# Shaping a minibinder against ThiS

A phenylalanine, with its broad, nonpolar ring, sits on a strand of ThiS, a thiamine biosynthesis protein from Rheinheimera. It belongs to a surface of strands and loops on which a helical, 73-residue minibinder is modelled. All structures and binding outcomes here come from computation, not experiment.

Target sequence: MLRPAVSTVLLSYQQLPHSINPSRRITTCCSSGVAIMHITVNDDPFQLEAVSTVEQLVTRLGLDPNGLAVAINNNVLAKRLWPEHRLAPADAVQFFQLVTGG

Starting binder: SSEELEEKYQRYRSLQKKILSGKFKNKEEFEKEISSLINGFIKELKKANPKDVEKYQDIFIEELAEVYLKAKQ

Backbone model:
Amino acid sequence: MLRPAVSTVLLSYQQLPHSINPSRRITTCCSSGVAIMHITVNDDPFQLEAVSTVEQLVTRLGLDPNGLAVAINNNVLAKRLWPEHRLAPADAVQFFQLVTGG
Amino acid sequence: SSEELEEKYQRYRSLQKKILSGKFKNKEEFEKEISSLINGFIKELKKANPKDVEKYQDIFIEELAEVYLKAKQ
């Protein structure tokens, strides 16, 4: 593990595949017992299961929780609350991450 | 040393207050200065108490996120 140079920058971070091919080939209209809700992540549309916590969203996005902050509707949510905070439809989620130099 | 950590933390707090009050003339220069203080704090913390590094990284990013959100609107 190496730390050659240290640099910290306040960033909004987003890494989302949001382009989905709406091909007709495999269209299904069934709800498999999981409701879907729409939120935004760094101003981009995002879909997830309606019963999802902030911790689950971070995991789904593959983000490193160390040095990561989340704001819900312009209110920062403390990391210790991530496992218990359920997202609601139309929530505006923003991620902020410290960038350590390398 | 504990004195160096406290000094860096107080400077960081002073810069936060300037951002919140809108009393800064160059956003990029100000962000560079606050990042330098954080990097210096973490570097000294790794020497003095490395087990607390992740805790303070979370504190810093959460506080900076609050500052950023207030400064943006």

That ring is the target's Phe96. At the start, the binder's third helix lies across it and the target's Leu98 and reaches Lys79, while the second helix touches the target's Thr8. Each design edits the binder and is compared with the current lead, the best design so far, which stays in place unless a replacement is stated.

## The third helix and the edge at Thr8

The first design puts serine in place of Asn39 and tyrosine in place of Ile61, and predicted affinity falls. Ser39 loses the hydrogen bond to the target's Thr8. Ile61 lay against the target's Gly67 to Ala69 and Phe96 to Leu98, whereas tyrosine keeps only Gly67 and Leu98 in a shifted pose. A rigid ring may fit this space poorly.

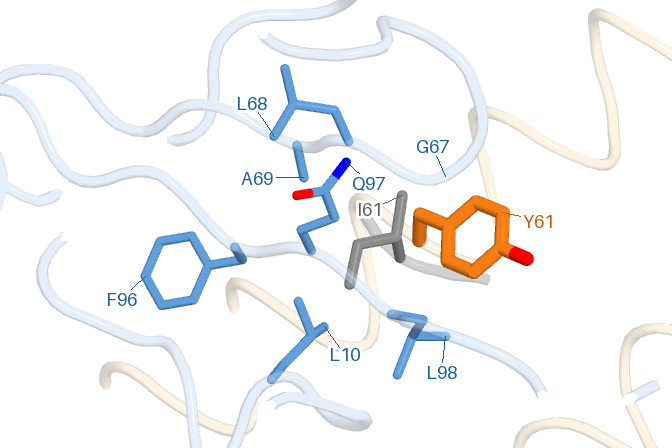
Tyrosine (orange) in place of Ile61 (gray), with target residues in blue, including Gly67, Phe96 and Leu98. Only one of the repeated predictions is pictured each time, with dashes for its possible hydrogen bonds; the discussion ignores those that don't recur across predictions.

With glutamine in place of Asp58 and tryptophan in place of Glu62, computed binding is about unchanged. Gln58 trades a salt bridge with the target's Lys79 for a hydrogen bond and adds another to the Leu68 backbone. Trp62 still touches the target's Val76 but loses the bond to the Lys79 backbone. Gains and losses may cancel.

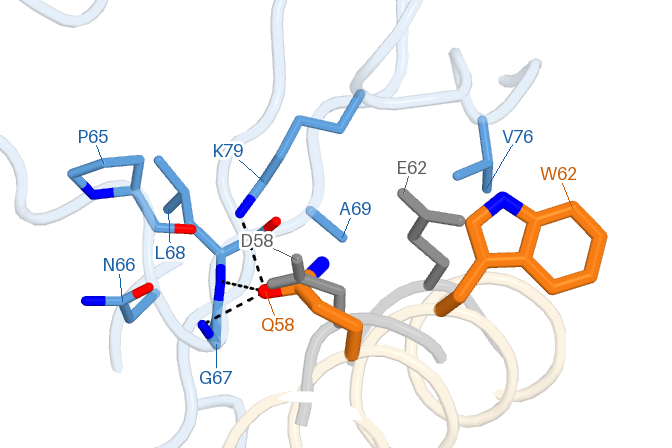
Glutamine in place of Asp58 and tryptophan in place of Glu62, with the target's Leu68, Val76 and Lys79.

Alanine in place of Asn39 is level with the current lead by the score. The hydrogen bond to the target's Thr8 disappears at no evident cost, which points to Tyr61 as the likelier liability in the first design.

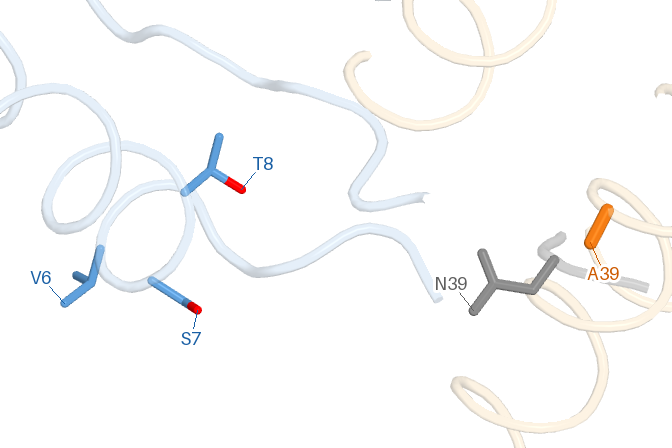
Alanine in place of Asn39, with the target's Val6, Ser7 and Thr8.

Glutamate in place of Ile38, on the second helix, is predicted to weaken binding. Isoleucine rested on the target's Thr8; glutamate instead meets Pro4 and hydrogen-bonds to the Ala5 backbone as the pose moves. The new bond apparently cannot make up for the lost nonpolar side chain.

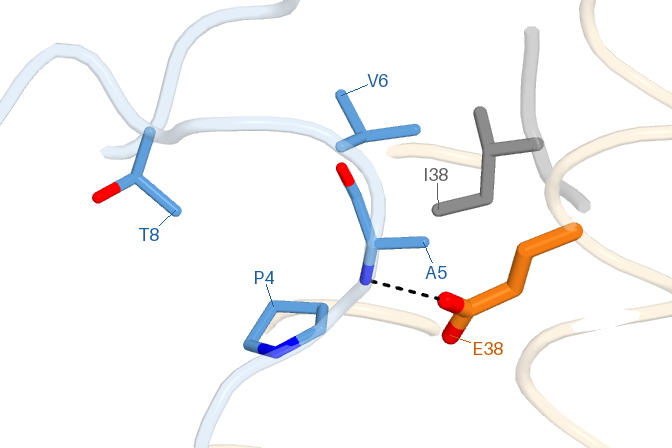
Glutamate in place of Ile38, with the target's Pro4, Ala5 and Thr8.

Leucine in place of Ser35, together with tryptophan in place of Ala65, is far inferior by the score. Ser35 bonded to the target's Thr8 backbone and Ala65 sat against Phe96, but the edited binder has no reliable placement to inspect. Crowding by tryptophan is plausible, though either edit could be responsible.

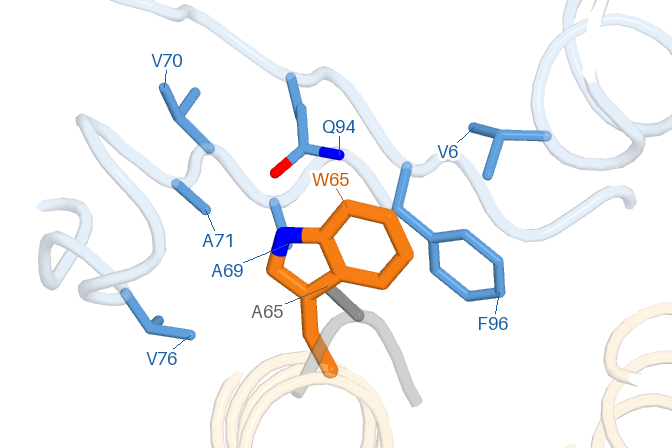
Tryptophan in place of Ala65, in an uncertain pose, with the target's Ala69, Val76 and Phe96.

Tryptophan in place of Tyr68 leaves predicted affinity much as it was. Both rings lie against the target's Phe96, so either aromatic seems to serve, even though contacts with Thr8 slip away.

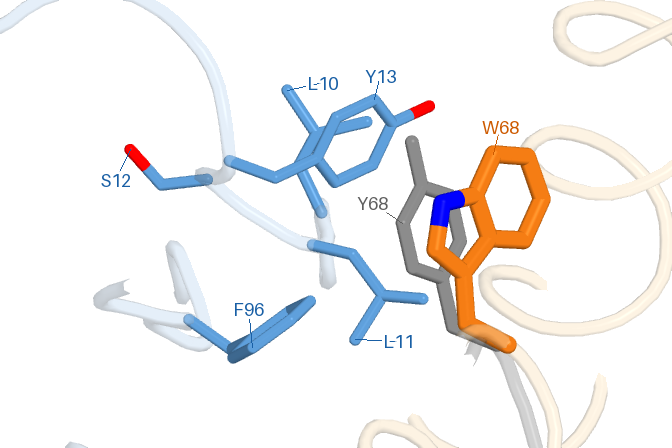
Tryptophan in place of Tyr68, with the target's Leu10, Tyr13 and Phe96.

Computed binding goes down with alanine in place of Ser35 and arginine in place of Ile61. Ala35 loses its hydrogen bond and only grazes the target's Thr8. Arg61 bonds to the target's Leu68 backbone but leaves Phe96 and brings positive charge near Lys79. The pose shifts and the binder's Asp58 loses its salt bridge, suggesting that repulsion contributes.

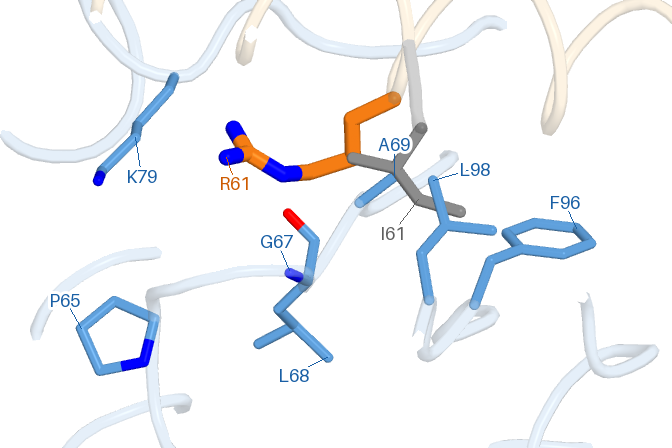
Arginine in place of Ile61, with the target's Leu68, Lys79 and Phe96.

## The surface from Val76 to Leu98

Valine in place of Ala65 is predicted to strengthen binding. Alanine touched only the target's Phe96, while valine's two extra methyl groups let it reach Val76 too, probably filling a small nonpolar gap. The pose adjusts: the second helix gives up contacts with Thr8, and the binder's Lys27 now lies on Phe96 and hydrogen-bonds to the target's Asn42 and Phe95 backbone. This design becomes the current lead.

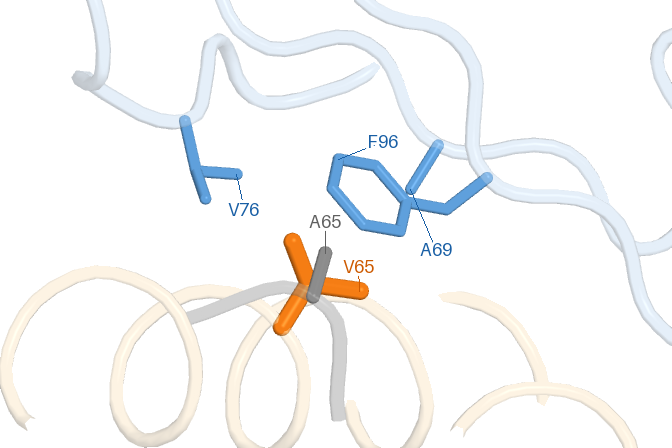
Valine in place of Ala65, with the target's Ala69, Val76 and Phe96.

Glutamate in place of Asp58 and methionine in place of Ile61 make little difference to computed binding. Glu58 touches the target's Lys79 without the salt bridge. Met61 gives up the target's Gly67, keeps Ala69 and Leu98, and adds Phe96 and Gln97, so a flexible nonpolar chain appears acceptable here.

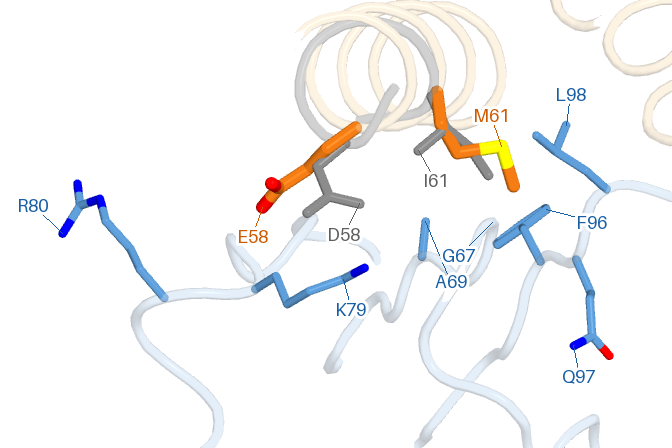
Glutamate in place of Asp58 and methionine in place of Ile61, with the target's Lys79, Phe96 and Leu98.

The next design, with phenylalanine in place of Asn39 and glutamate in place of Gln57, is inferior by the score. Asn39 only brushed the target's Leu98 and Val99, whereas the ring reaches Leu2 and Thr100. Glu57 keeps the contact with Leu98. These contacts offer no clear explanation.

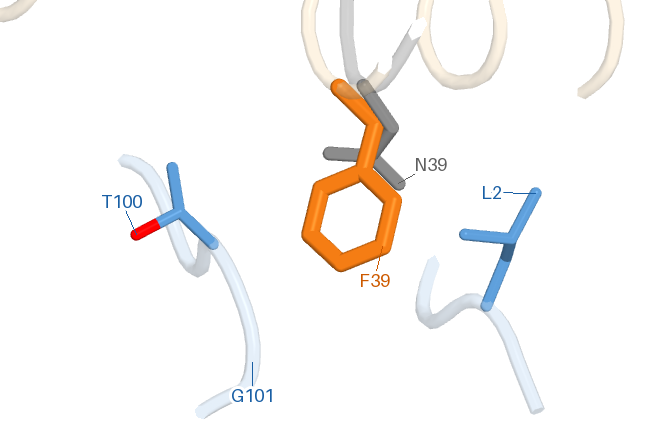
Phenylalanine in place of Asn39, with the target's Leu2 and Thr100 and the old binder overlaid on the new pose.

With alanine in place of Ile61 and arginine in place of Tyr68, predicted affinity falls sharply. Ala61 retains the target's Gly67 but loses Ala69 and Leu98, and Arg68 scarcely reaches Phe96. The binder shifts and Lys27 loses its contacts. Stripping nonpolar cover from two places at once probably explains the size of the drop.

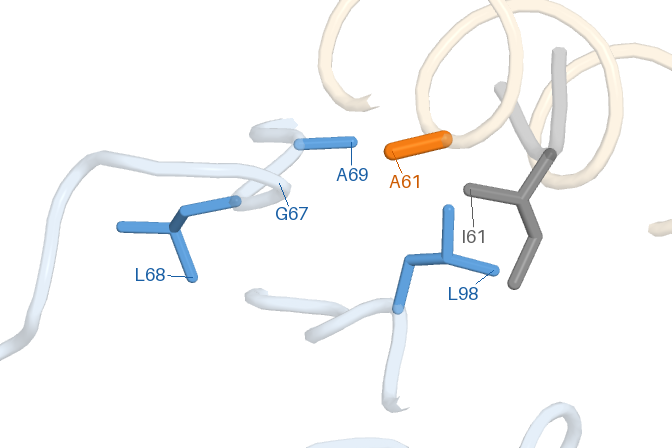
Alanine in place of Ile61, with the target's Gly67, Ala69 and Leu98 and the old binder overlaid on the new pose.

Arginine in place of Gln57 is expected to hurt. Glutamine lay on the target's Leu98; arginine leaves it for Val99 and a hydrogen bond to Asn66, and comes close to the like-charged Lys79. Both the lost contact and the repulsion may count against it.

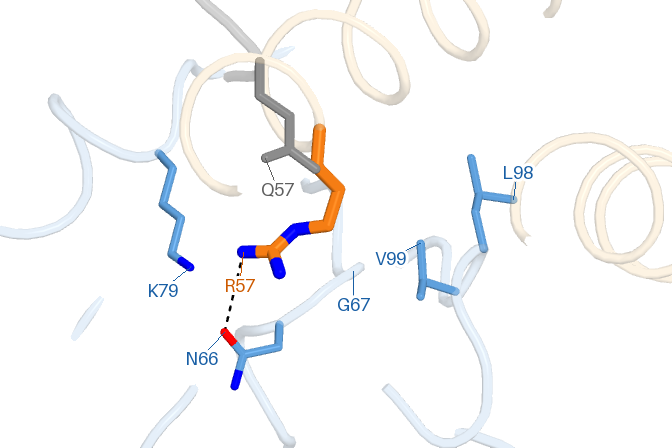
Arginine in place of Gln57, with the target's Asn66, Lys79 and Leu98.

## The second helix and the target's tail

Arginine in place of Ser36 is expected neither to help nor to hurt. Neither side chain makes lasting contact with the target.

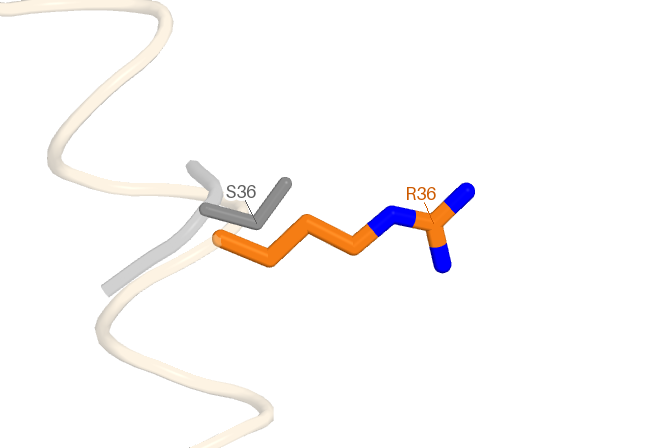
Arginine in place of Ser36, with no target residue near enough to draw.

When arginine stands in place of Glu31 and glutamate in place of Ser35, computed binding goes down. Glu31 touched the target's Phe96 and bonded to the Gln97 backbone, while Ser35 nestled against Leu98 and bonded to the Val99 backbone. In the altered pose, the replacements meet the target's Pro4 and Met1 instead, and Lys27 loses its hold. These longer, charged chains seem ill suited to so close an approach.

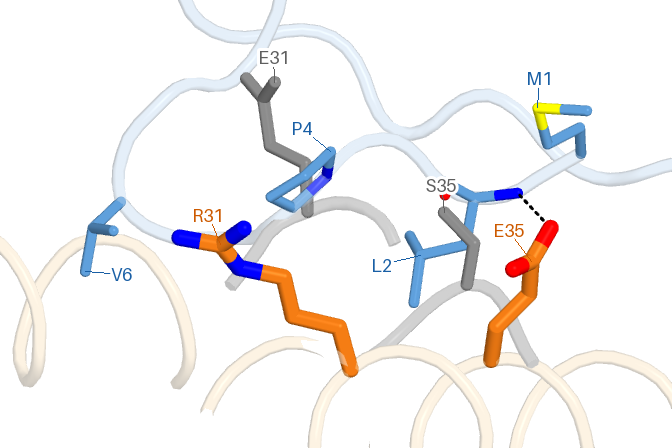
Arginine in place of Glu31 and glutamate in place of Ser35, with the target's Met1 and Pro4 and the old binder overlaid on the new pose.

Serine in place of Ile38 is predicted to weaken binding. Both touch the target's Leu98, but a small polar side chain presumably covers it less well.

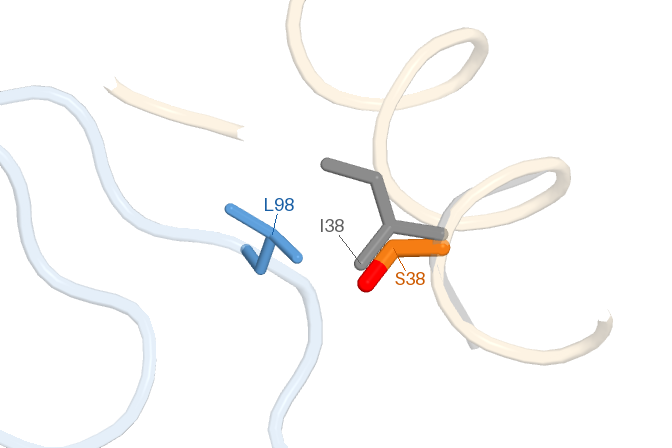
Serine in place of Ile38, with the target's Leu98.

Predicted affinity falls with valine in place of Lys27 and tryptophan in place of Tyr68. Valine makes none of lysine's contacts with the target's Asn42, Phe95 and Phe96, and Trp68 moves from Phe96 to Leu10 as the pose changes. Tryptophan alone was tolerated on the starting binder, so losing lysine is the likelier cause, although the background differs.

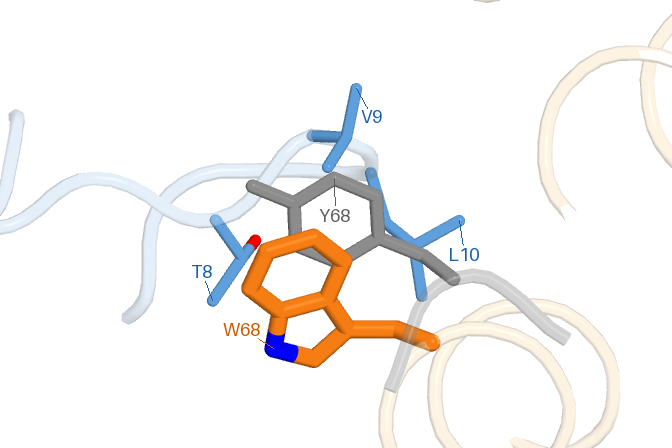
Tryptophan in place of Tyr68, with the target's Thr8, Val9 and Leu10 and the old binder overlaid on the new pose.

Tryptophan in place of Gln57 is inferior by the score. The pose shifts, and the ring meets the target's Gly67 and Thr100 instead of Leu98. Like arginine, it may be too large to lie where glutamine does.

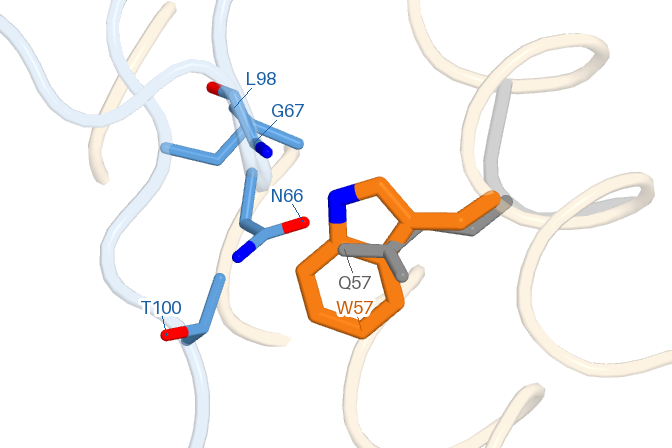
Tryptophan in place of Gln57, with the target's Gly67, Leu98 and Thr100 and the old binder overlaid on the new pose.

With isoleucine in place of Glu31 and arginine in place of Ser36, computed binding goes up. Ile31 gives up the bond to the target's Gln97 backbone but sets a nonpolar surface against Phe96, where there was a charged side chain. Arg36 now reaches the target's terminal Gly102. Since that arginine alone changed little, isoleucine probably supplies the gain, though the two may cooperate. Both edits are carried into the current lead.

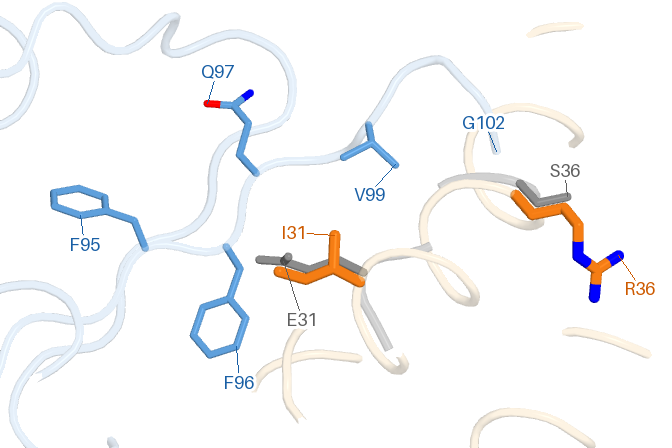
Isoleucine in place of Glu31 and arginine in place of Ser36, with the target's Phe96, Gln97 and Gly102.

Leucine in place of Ile38 is expected to hurt. Both isomers touch the target's Leu98, so the contacts do not explain the difference; isoleucine's branching may simply fit better.

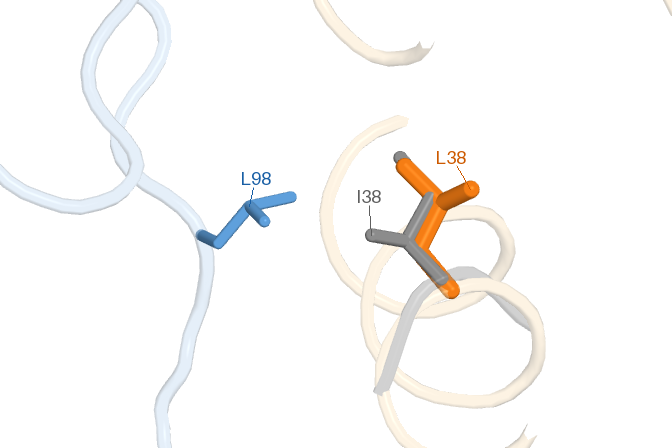
Leucine in place of Ile38, with the target's Leu98.

## The interface as a whole

The best design carries Ile31, Arg36 and Val65. It is far superior to the start by the score, and its interface is predicted with confidence.

Final binder: SSEELEEKYQRYRSLQKKILSGKFKNKEEFIKEISRLINGFIKELKKANPKDVEKYQDIFIEELVEVYLKAKQ

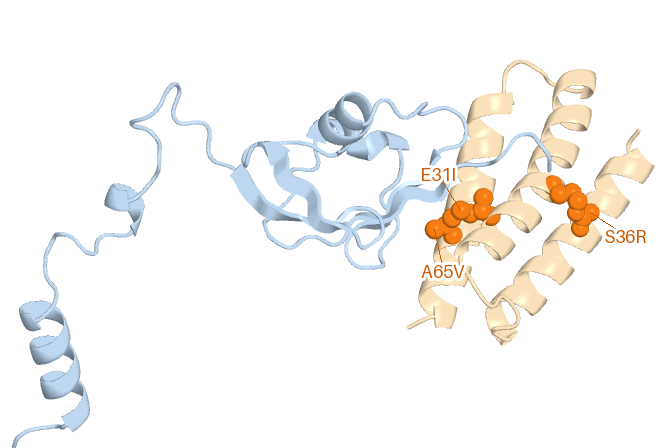
The final complex, with the target in pale blue, the binder in pale orange and the changed side chains as orange spheres.

The predictions favor close, mostly nonpolar cover of the target's Phe96 and Leu98. Around Phe96, the binder does best with valine at 65, isoleucine at 31 and an aromatic at 68, supported by Phe30 and Leu69, which were never edited. Against Leu98, the favored side chains are isoleucine at 38, isoleucine or methionine at 61, and glutamine at 57.

Polar contacts frame this patch. The binder's Lys27 and the small Ser35 bond to the target's backbone and appear worth keeping, while the acids at 58 and 62 beside the target's Lys79 tolerate some change. The predictions argue against positive charge near Lys79, large side chains at 57, and serine, glutamate or even leucine at 38. Paired edits also caution against bulk at 65, long charged chains at 35, and either a ring or a very small side chain at 61.